# Fitting a minibinder to a HEAT repeat protein

A phenylalanine sits in a loop beside the helices of our target, a HEAT repeat domain-containing protein from Cyanophyceae. The starting design, a 72-residue minibinder, gathers hydrophobic side chains around that ring and lays a strand across a neighbouring surface rich in glutamine.

The target sequence, which may be one domain of the protein: FGSVRQAAVQELARGWKDDPDTLPLLKDRARSDKDSPVRQVAVQELARGWKDDPDTLPLLKDRARSDQNWLVRQAAVQELARGWRNDPDTFNLLCEVATQDPFQLQRDYEWQFNPRRTALDGLLEIAPENPLVIDLLRDRAANDPDDLLRQWATEQLAKIDPQ

The starting binder: MIIAKIIYVNDNYFLIEIQDGEKTYLGLVFYDGDKVYRAAVFNAILPLETEEELEELLLEKAKKYLEEKKEE

This is the structural model for those sequences.
Amino acid sequence: FGSVRQAAVQELARGWKDDPDTLPLLKDRARSDKDSPVRQVAVQELARGWKDDPDTLPLLKDRARSDQNWLVRQAAVQELARGWRNDPDTFNLLCEVATQDPFQLQRDYEWQFNPRRTALDGLLEIAPENPLVIDLLRDRAANDPDDLLRQWATEQLAKIDPQ
Amino acid sequence: MIIAKIIYVNDNYFLIEIQDGEKTYLGLVFYDGDKVYRAAVFNAILPLETEEELEELLLEKAKKYLEEKKEE
Repeated sequence: FGSVRQAAVQELARGWKDDPDTLPLLKDRARSDKDSPVRQVAVQELARGWKDDPDTLPLLKDRARSDQNWLVRQAAVQELARGWRNDPDTFNLLCEVATQDPFQLQRDYEWQFNPRRTALDGLLEIAPENPLVIDLLRDRAANDPDDLLRQWATEQLAKIDPQ
Repeated sequence: MIIAKIIYVNDNYFLIEIQDGEKTYLGLVFYDGDKVYRAAVFNAILPLETEEELEELLLEKAKKYLEEKKEE
């Protein structure tokens, strides 16, 4: 799990932001660390501390789409939805993740880590009345392979689209 | 009212459920079997300050559990 490296990444990001070696190290950890929790914290800290760096947004999009671990994909989606709400690439990426993320439920409590659920939460925060978001919720309520996600999507629809 | 409940513990992390009214979040607390290192909140799109407060709650919950285990 790389717990010491997780803490080190967090401490470097928060305490050593002005050091010119900090940002390249965070990017390398986000892309390449063998342990997904270390990649996750690096993604998180890049989004929170280097929003204005021109590599941050592309890196977050890449991690959201391509990381092998749901922990990292979920975190990237979460940070995009929080920090890049007005970017049209964010909306499109959230729609993509909501239908295409490969997460497979292995334990009932893990559905809440599901990047598809995180993407839907983000879309509802950004554009809750957008007809495309409502249609996407309908698609997920009917077709998502995860029973718990289908139930959750149905409940969201009942709140937004009472018909 | 915010309620934190430990759902699962192994050698590397705590899984903690946070109930805040009708909203439920999940947190992971990473540790090495002894020392707690970091918390992260999942399944939430929250203001950064709020998420950091939940991270502290998660850390406190895990540390308290470990202190109680040592007293056994």

Every structure and binding outcome here comes from prediction, with nothing measured. In each round a script makes a pair of mutations in the running best, so the two share responsibility for the result.

## Strand 4 and the first helix

Would R38→Y with L48→F likely compromise the binder's hold? Yes, the predicted hold is far weaker. At the start, R38 on binder strand 4 hydrogen-bonds to the target's Q6, Q40 and Q44, while L48 in binder helix 1 rests against target R48. The variant cannot be placed reliably, so its contacts are unknown.

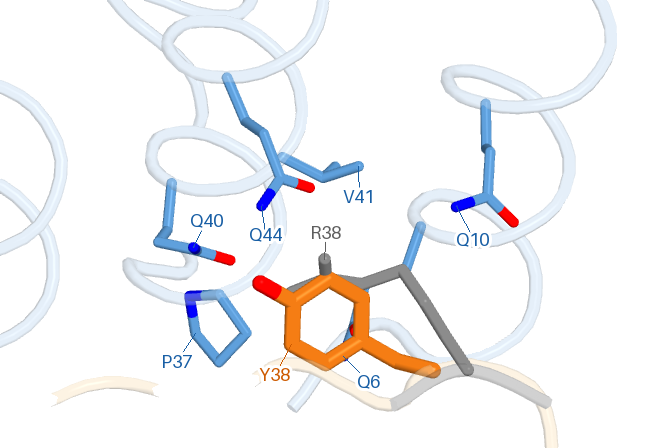
R38→Y laid onto the earlier pose near target Q6, Q40 and Q44, with the old side chain gray, the new one orange and target residues blue. Dashes in these pictures mark polar contacts in a single prediction; the description keeps to bonds found in a majority of the models.

Should N12→A with R38→Y be considered a downgrade from the running best? Yes, a large predicted downgrade. Binder loop residue 12 loses its contact with target F1. The tyrosine reaches target V41 and hydrogen-bonds to Q44, but the bonds to Q6 and Q40 disappear. A lone hydroxyl probably cannot replace arginine's spread of hydrogen-bond donors.

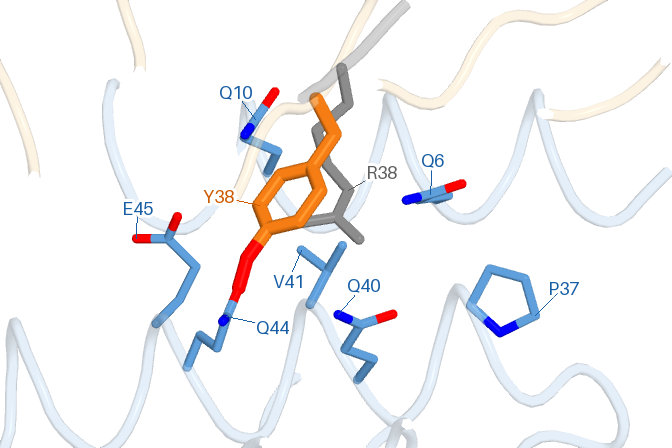
R38→Y near target Q6, Q40, V41 and Q44.

Is binding preserved with F42→L and E51→I? Preserved and improved, the prediction says. On strand 4, the binder's F42 lay against target L71, Q74 and F113; leucine instead meets W111 and makes a backbone hydrogen bond to Q74. In helix 1, isoleucine gives up salt bridges to target R48 and R82 and only grazes them. Binder Y8 and Y13 also pick up target E110 and W111, respectively, suggesting that a better-seated sheet outweighs the lost charge pairs. This becomes the running best.

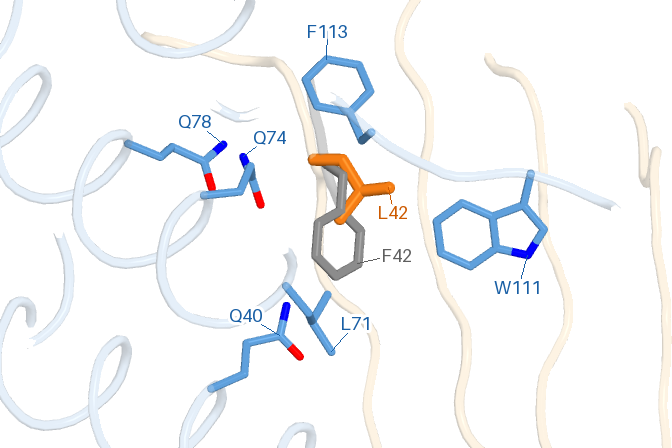
F42→L among target L71, Q74, W111 and F113.

## The loop after strand 4 and its surroundings

How do N43→L and E55→D change affinity? They are predicted to lower it sharply. The binder's loop residue N43 touches target F113, and its E55 forms a salt bridge with target R48. No trustworthy pose emerges for the variant. Leucine may fit the loop poorly, or the shorter aspartate may fall short of its partner.

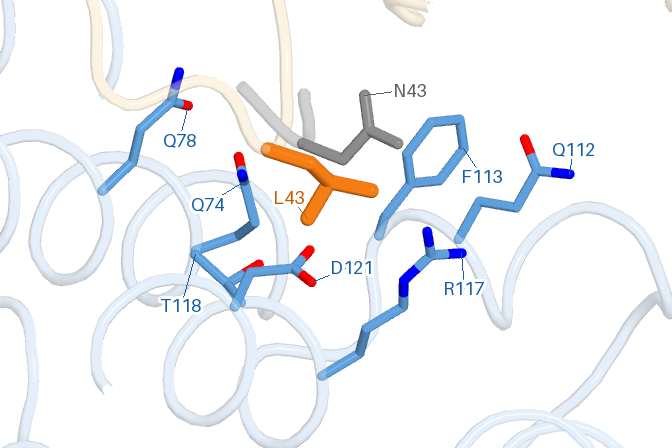
N43→L near target Q74, F113 and R117.

What do L15→A and N43→G do to the interaction? They tighten it in the model, and both are carried forward. On binder strand 2, alanine keeps leucine's contact with target W111. Glycine trades packing on target F113 for a backbone hydrogen bond to Q74, perhaps because a flexible residue lets the main chain approach. The gain comes despite lost hydrogen bonds from binder Y13 to target W111 and from binder R38 to target Q44.

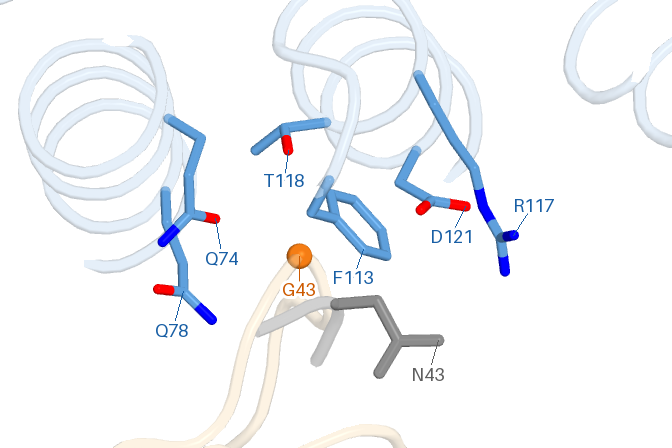
N43→G near target Q74, Q78 and F113.

Would R38→D with L48→I weaken the hold? Yes, severely, according to the prediction, which finds no dependable pose. Aspartate is short and negative, and cannot donate the hydrogen bonds that binder R38 gives target Q6 and Q40. That seems more disruptive than reshaping the leucine beside target R48, though the round does not separate them.

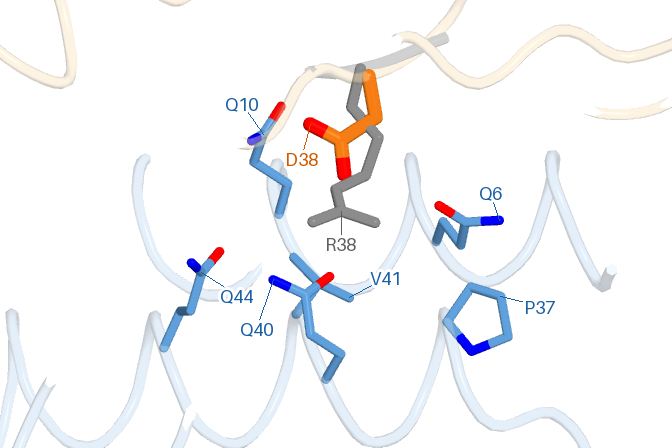
R38→D laid onto the earlier pose near target Q6, Q40 and V41.

## The face of the sheet and the adjoining loop

Is Y13→F with F30→W a step down from the running best? No, it is a predicted upgrade, and takes over that role. On binder strand 3, tryptophan keeps the contacts with target Q6 and P37, leaves F1 and reaches L71. Binder residue 13, which touched target F1 and bonded to the backbone of W111, now packs against W111. The bigger ring at 30 and the less polar ring at 13 plausibly suit these hydrophobic partners. Binder I7 also gains contact with target E110, and the backbone of binder Y31 bonds to target S3.

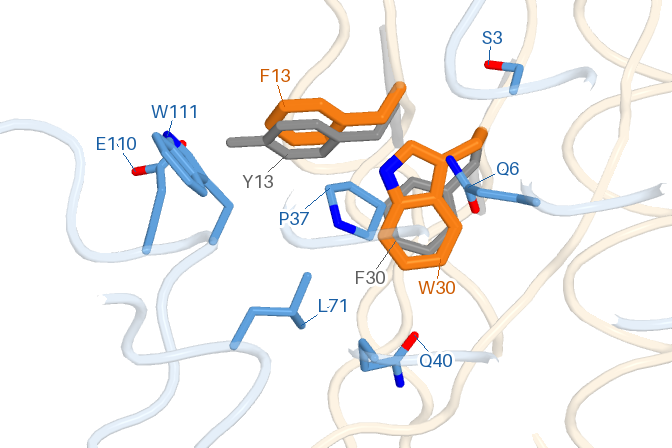
F30→W and Y13→F with target Q6, P37, L71 and W111.

Does binding survive R38→K with I45→F? It is predicted to drop steeply. Binder R38, by now bonded again to target Q6, Q40 and Q44, becomes a lysine that keeps the packing and charge but none of those bonds. The loop phenylalanine retains isoleucine's neighbours and adds target T118, while binder G43 switches its backbone bond from target Q74 to Q78. Charge alone may be insufficient at 38, or the ring may displace the loop.

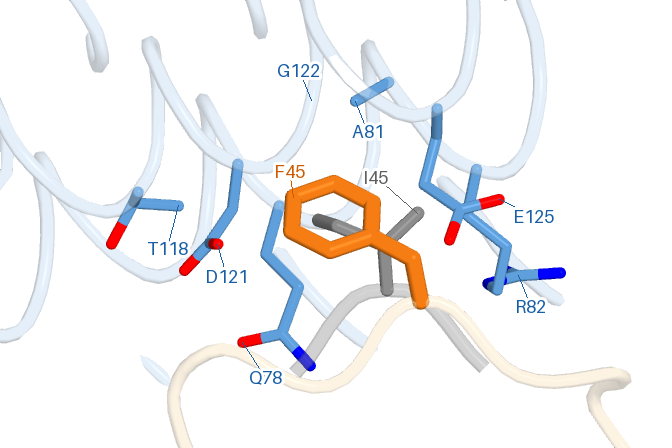
I45→F beside target Q78, A81, T118 and D121.

What happens to affinity with Y8→Q and Y37→M? Computed affinity falls a long way, and the binder finds no convincing placement. Its Y8, on strand 1, had leaned on target W111, and its Y37, on strand 4, had covered target S3, V4 and A7. Both mutations exchange a broad ring for a flexible chain, which may cover these surfaces less well.

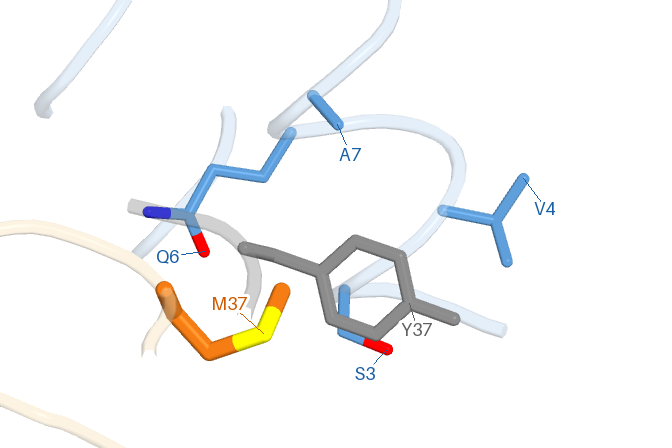
Y37→M near target S3, V4, Q6 and A7.

What does Y8→Q do to the interaction when paired with A44→S? The modelled interaction loosens. Glutamine only brushes target W111, while serine keeps alanine's backbone bond to target Q78. Binder Y31 also loses its bond to target S3. Since Y8→Q allows a pose and a milder loss here, Y37→M probably contributed to the previous round's larger fall.

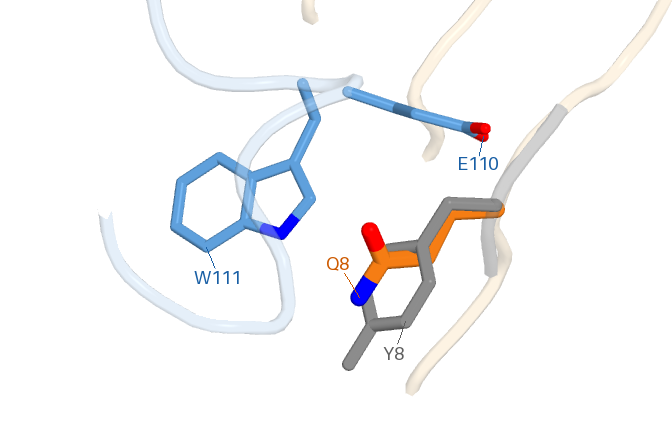
Y8→Q beside target E110 and W111.

Would G43→F with I51→M compromise the hold? Yes, the expected hold is weaker. Phenylalanine gains packing against target F113, R117 and T118 but gives up glycine's backbone bond to Q74. Methionine, like isoleucine before it, hardly reaches target R48 and R82. Backbone fit may matter more in this loop than added surface.

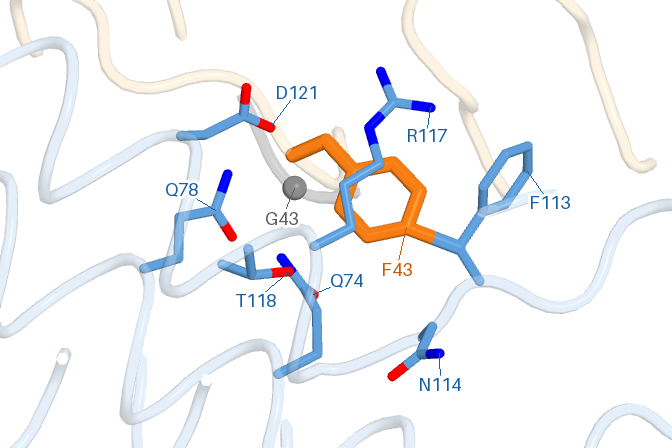
G43→F near target Q74, F113, R117 and T118.

Should we count D32→G with A44→V as a downgrade? Yes, a big one in the prediction, with no reliable pose. Binder D32 has no lasting target contact, whereas binder A44 bonds to target Q78 through its backbone. Branched valine could strain that geometry, or glycine could loosen the loop at 32, but the contacts cannot settle it.

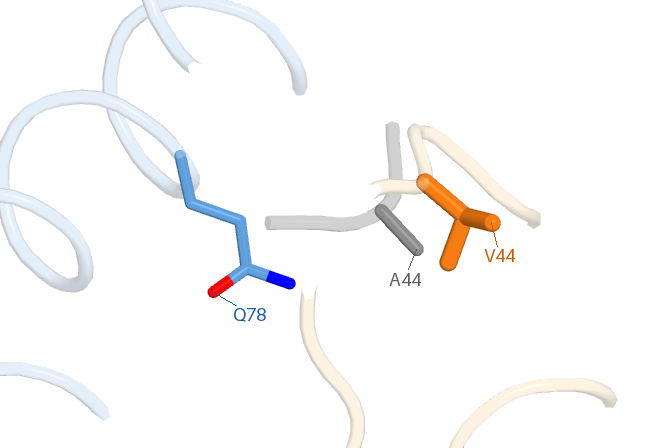
A44→V laid onto the earlier pose beside target Q78.

Is binding preserved with L28→A and L42→E? No, predicted binding is much reduced. Binder residue 28, on strand 3, is marginal to the interface before and after. Binder L42 sits against target W70, Q74 and F113, and glutamate keeps only F113. Placing a charge among aromatic rings is probably costly, since it must shed water without an opposite charge to pair with.

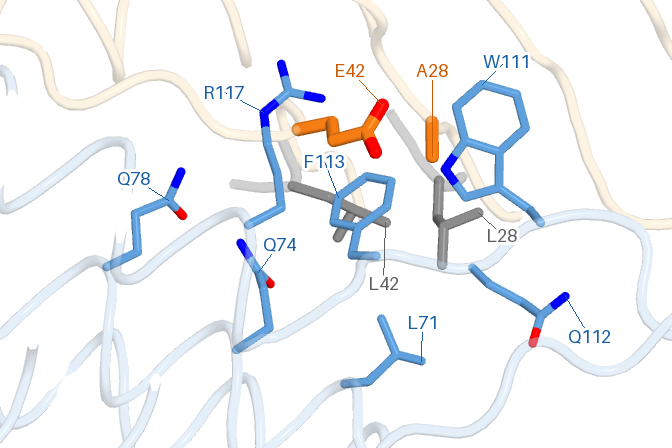
L42→E and L28→A near target L71, Q74, W111 and F113.

How do L28→V and I45→Y affect affinity? They are expected to lower it greatly. Valine turns a glancing contact into packing on target F113. Tyrosine keeps isoleucine's partners, adds target R82, and hydrogen-bonds to the backbone of T118 and G122. Yet binder I7 loses target E110, and binder L42 loses target W70. The local gains may come at the expense of overall seating, though the contacts do not clearly explain so large a drop.

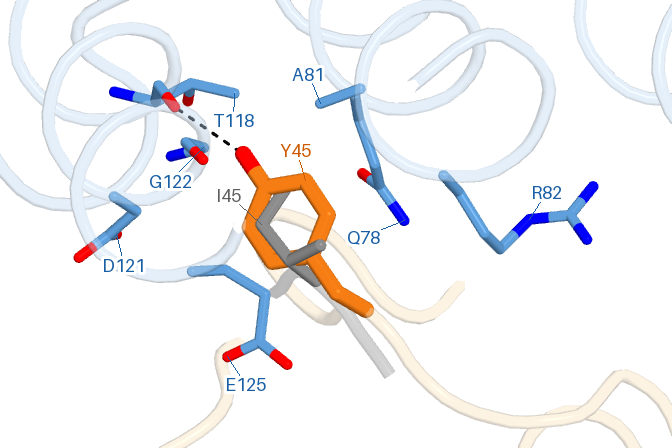
I45→Y among target A81, R82, T118 and G122.

## Along strand 4 and across the sheet

What do Y37→L and L46→R do to the interaction? They loosen it drastically in the model, leaving the pose uncertain. Leucine removes the binder's ring over target S3, V4 and A7. Binder L46 lies just within reach of target R82, so an arginine there could also bring like charges together.

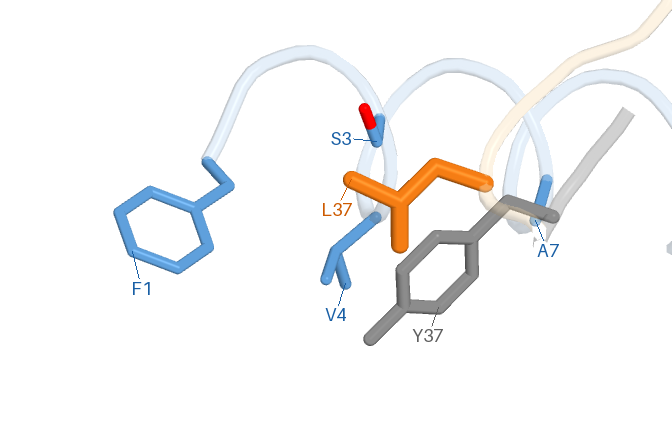
Y37→L laid onto the earlier pose near target S3, V4 and A7.

Would V41→I with L46→Y undermine the hold? Yes, the predicted loss is large, and no pose is credible. Binder V41 bonds to target Q78 through its backbone, which isoleucine could in principle do too, and binder L46 only skims target R82. Both side chains grow, but the contacts offer no clear explanation.

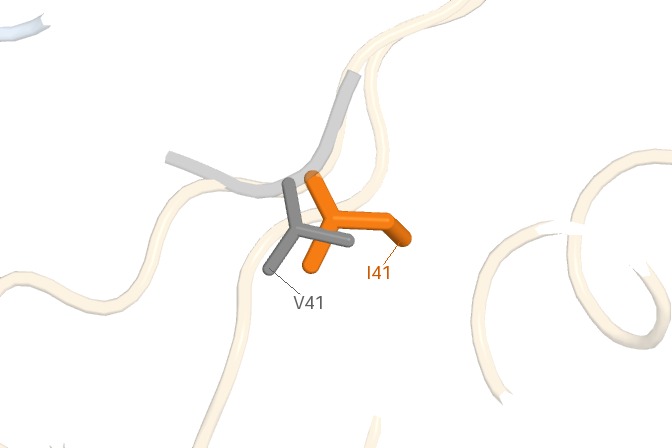
V41→I laid onto the earlier pose, with no target residue close enough to draw.

Is W30→K with Y37→V a downgrade from the running best? Yes, a major computed downgrade, and the binder adopts a different pose. Its residue 30 leaves target Q6, P37 and L71 for W16 and salt bridges with D19 and D21. Valine holds none of tyrosine's contacts with target S3, V4 and A7. One or both of the binder's rings probably help set where it sits.

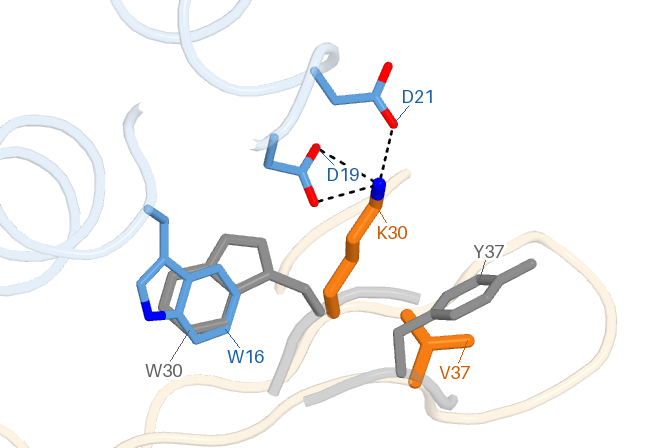
W30→K and Y37→V, with the old binder laid onto the new pose near target W16, D19 and D21.

Is binding maintained with Y8→W and A15→M? No, it is far weaker in the prediction. Both binder positions had touched target W111; now the tryptophan has no stable partner and the methionine meets F113 instead. Binder F13 also loses target W111, and binder W30 loses target L71. Extra bulk may disrupt a cluster that already fits closely.

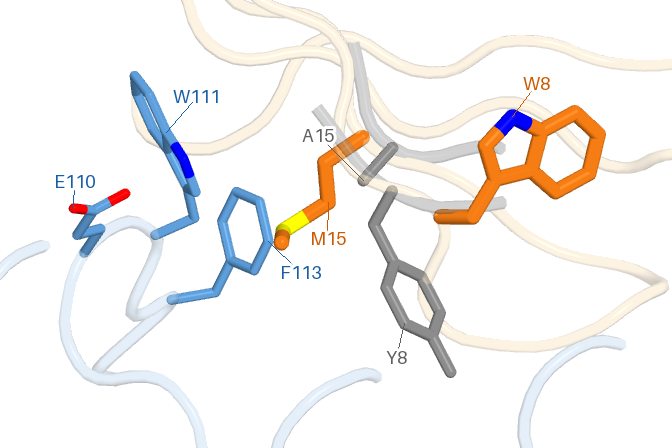
A15→M and Y8→W near target E110, W111 and F113.

How do R38→A and L46→Q change affinity? Predicted affinity falls heavily, with no well-defined pose. Alanine cannot supply the hydrogen bonds from binder R38 to target Q6, Q40 and Q44. That looks a likelier cause than altering the faint contact between binder L46 and target R82, although neither mutation is tested alone.

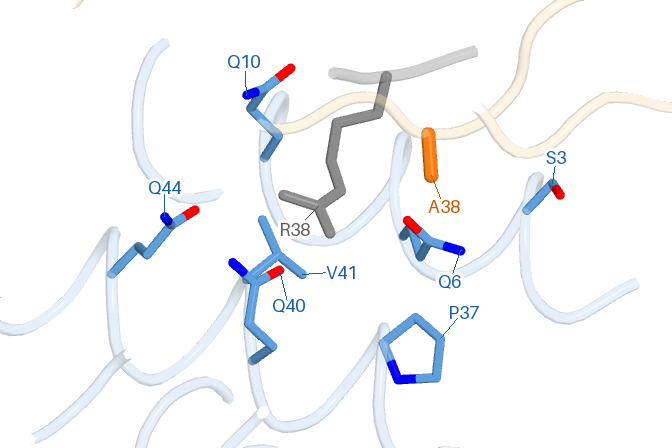
R38→A laid onto the earlier pose near target Q6, Q10, Q40 and Q44.

## The whole interface

The best design overall is the one reached with Y13→F and F30→W, which also carries L15→A, F42→L, N43→G and E51→I. It is predicted to bind far better than the start, and its interface is modelled with confidence.

Its sequence: MIIAKIIYVNDNFFAIEIQDGEKTYLGLVWYDGDKVYRAAVLGAILPLETIEELEELLLEKAKKYLEEKKEE

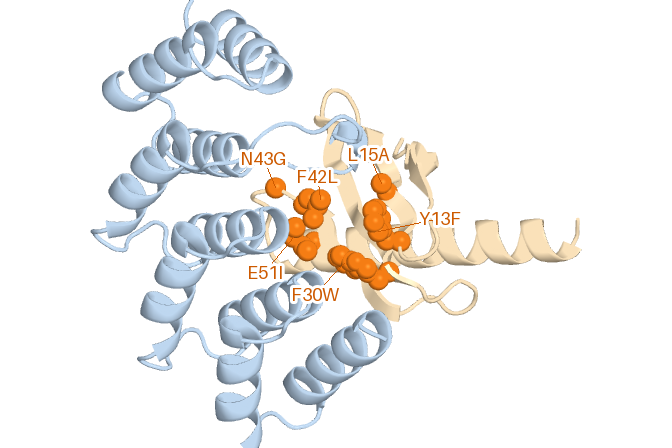
The final complex, with the target pale blue, the binder pale orange and side chains that differ from the start as orange spheres.

What does this target want? The predictions favor arginine at binder position 38, donating hydrogen bonds to target Q6, Q40 and Q44. Every pair that replaces it fares far worse, even with lysine. Nearby, they favor aromatic rings: binder Y37 over target S3, V4 and A7, and binder W30 against target Q6, P37 and L71. Around target W111, they favor a largely hydrophobic cluster of binder Y8, F13, L26 and the small A15.

Along the target's Q74 and Q78, the favored hydrogen bonds come from the binder's backbone at V41, G43 and A44, with little or no side chain at 43 and 44. Medium-sized aliphatic residues flank that pair: binder L42 against target W70 and F113, and binder I45 against target A81, G122 and their neighbours. Binder L48 and E55 meet target R48 with packing and a salt bridge.

Because the mutations come in pairs, advice about any single position remains an inference. With that caution, the predictions argue against losing the binder's arginine or its ring at 37, putting a charge at 42, or adding bulk at 8, 15 and 43 through 45, even when the larger side chain makes new contacts.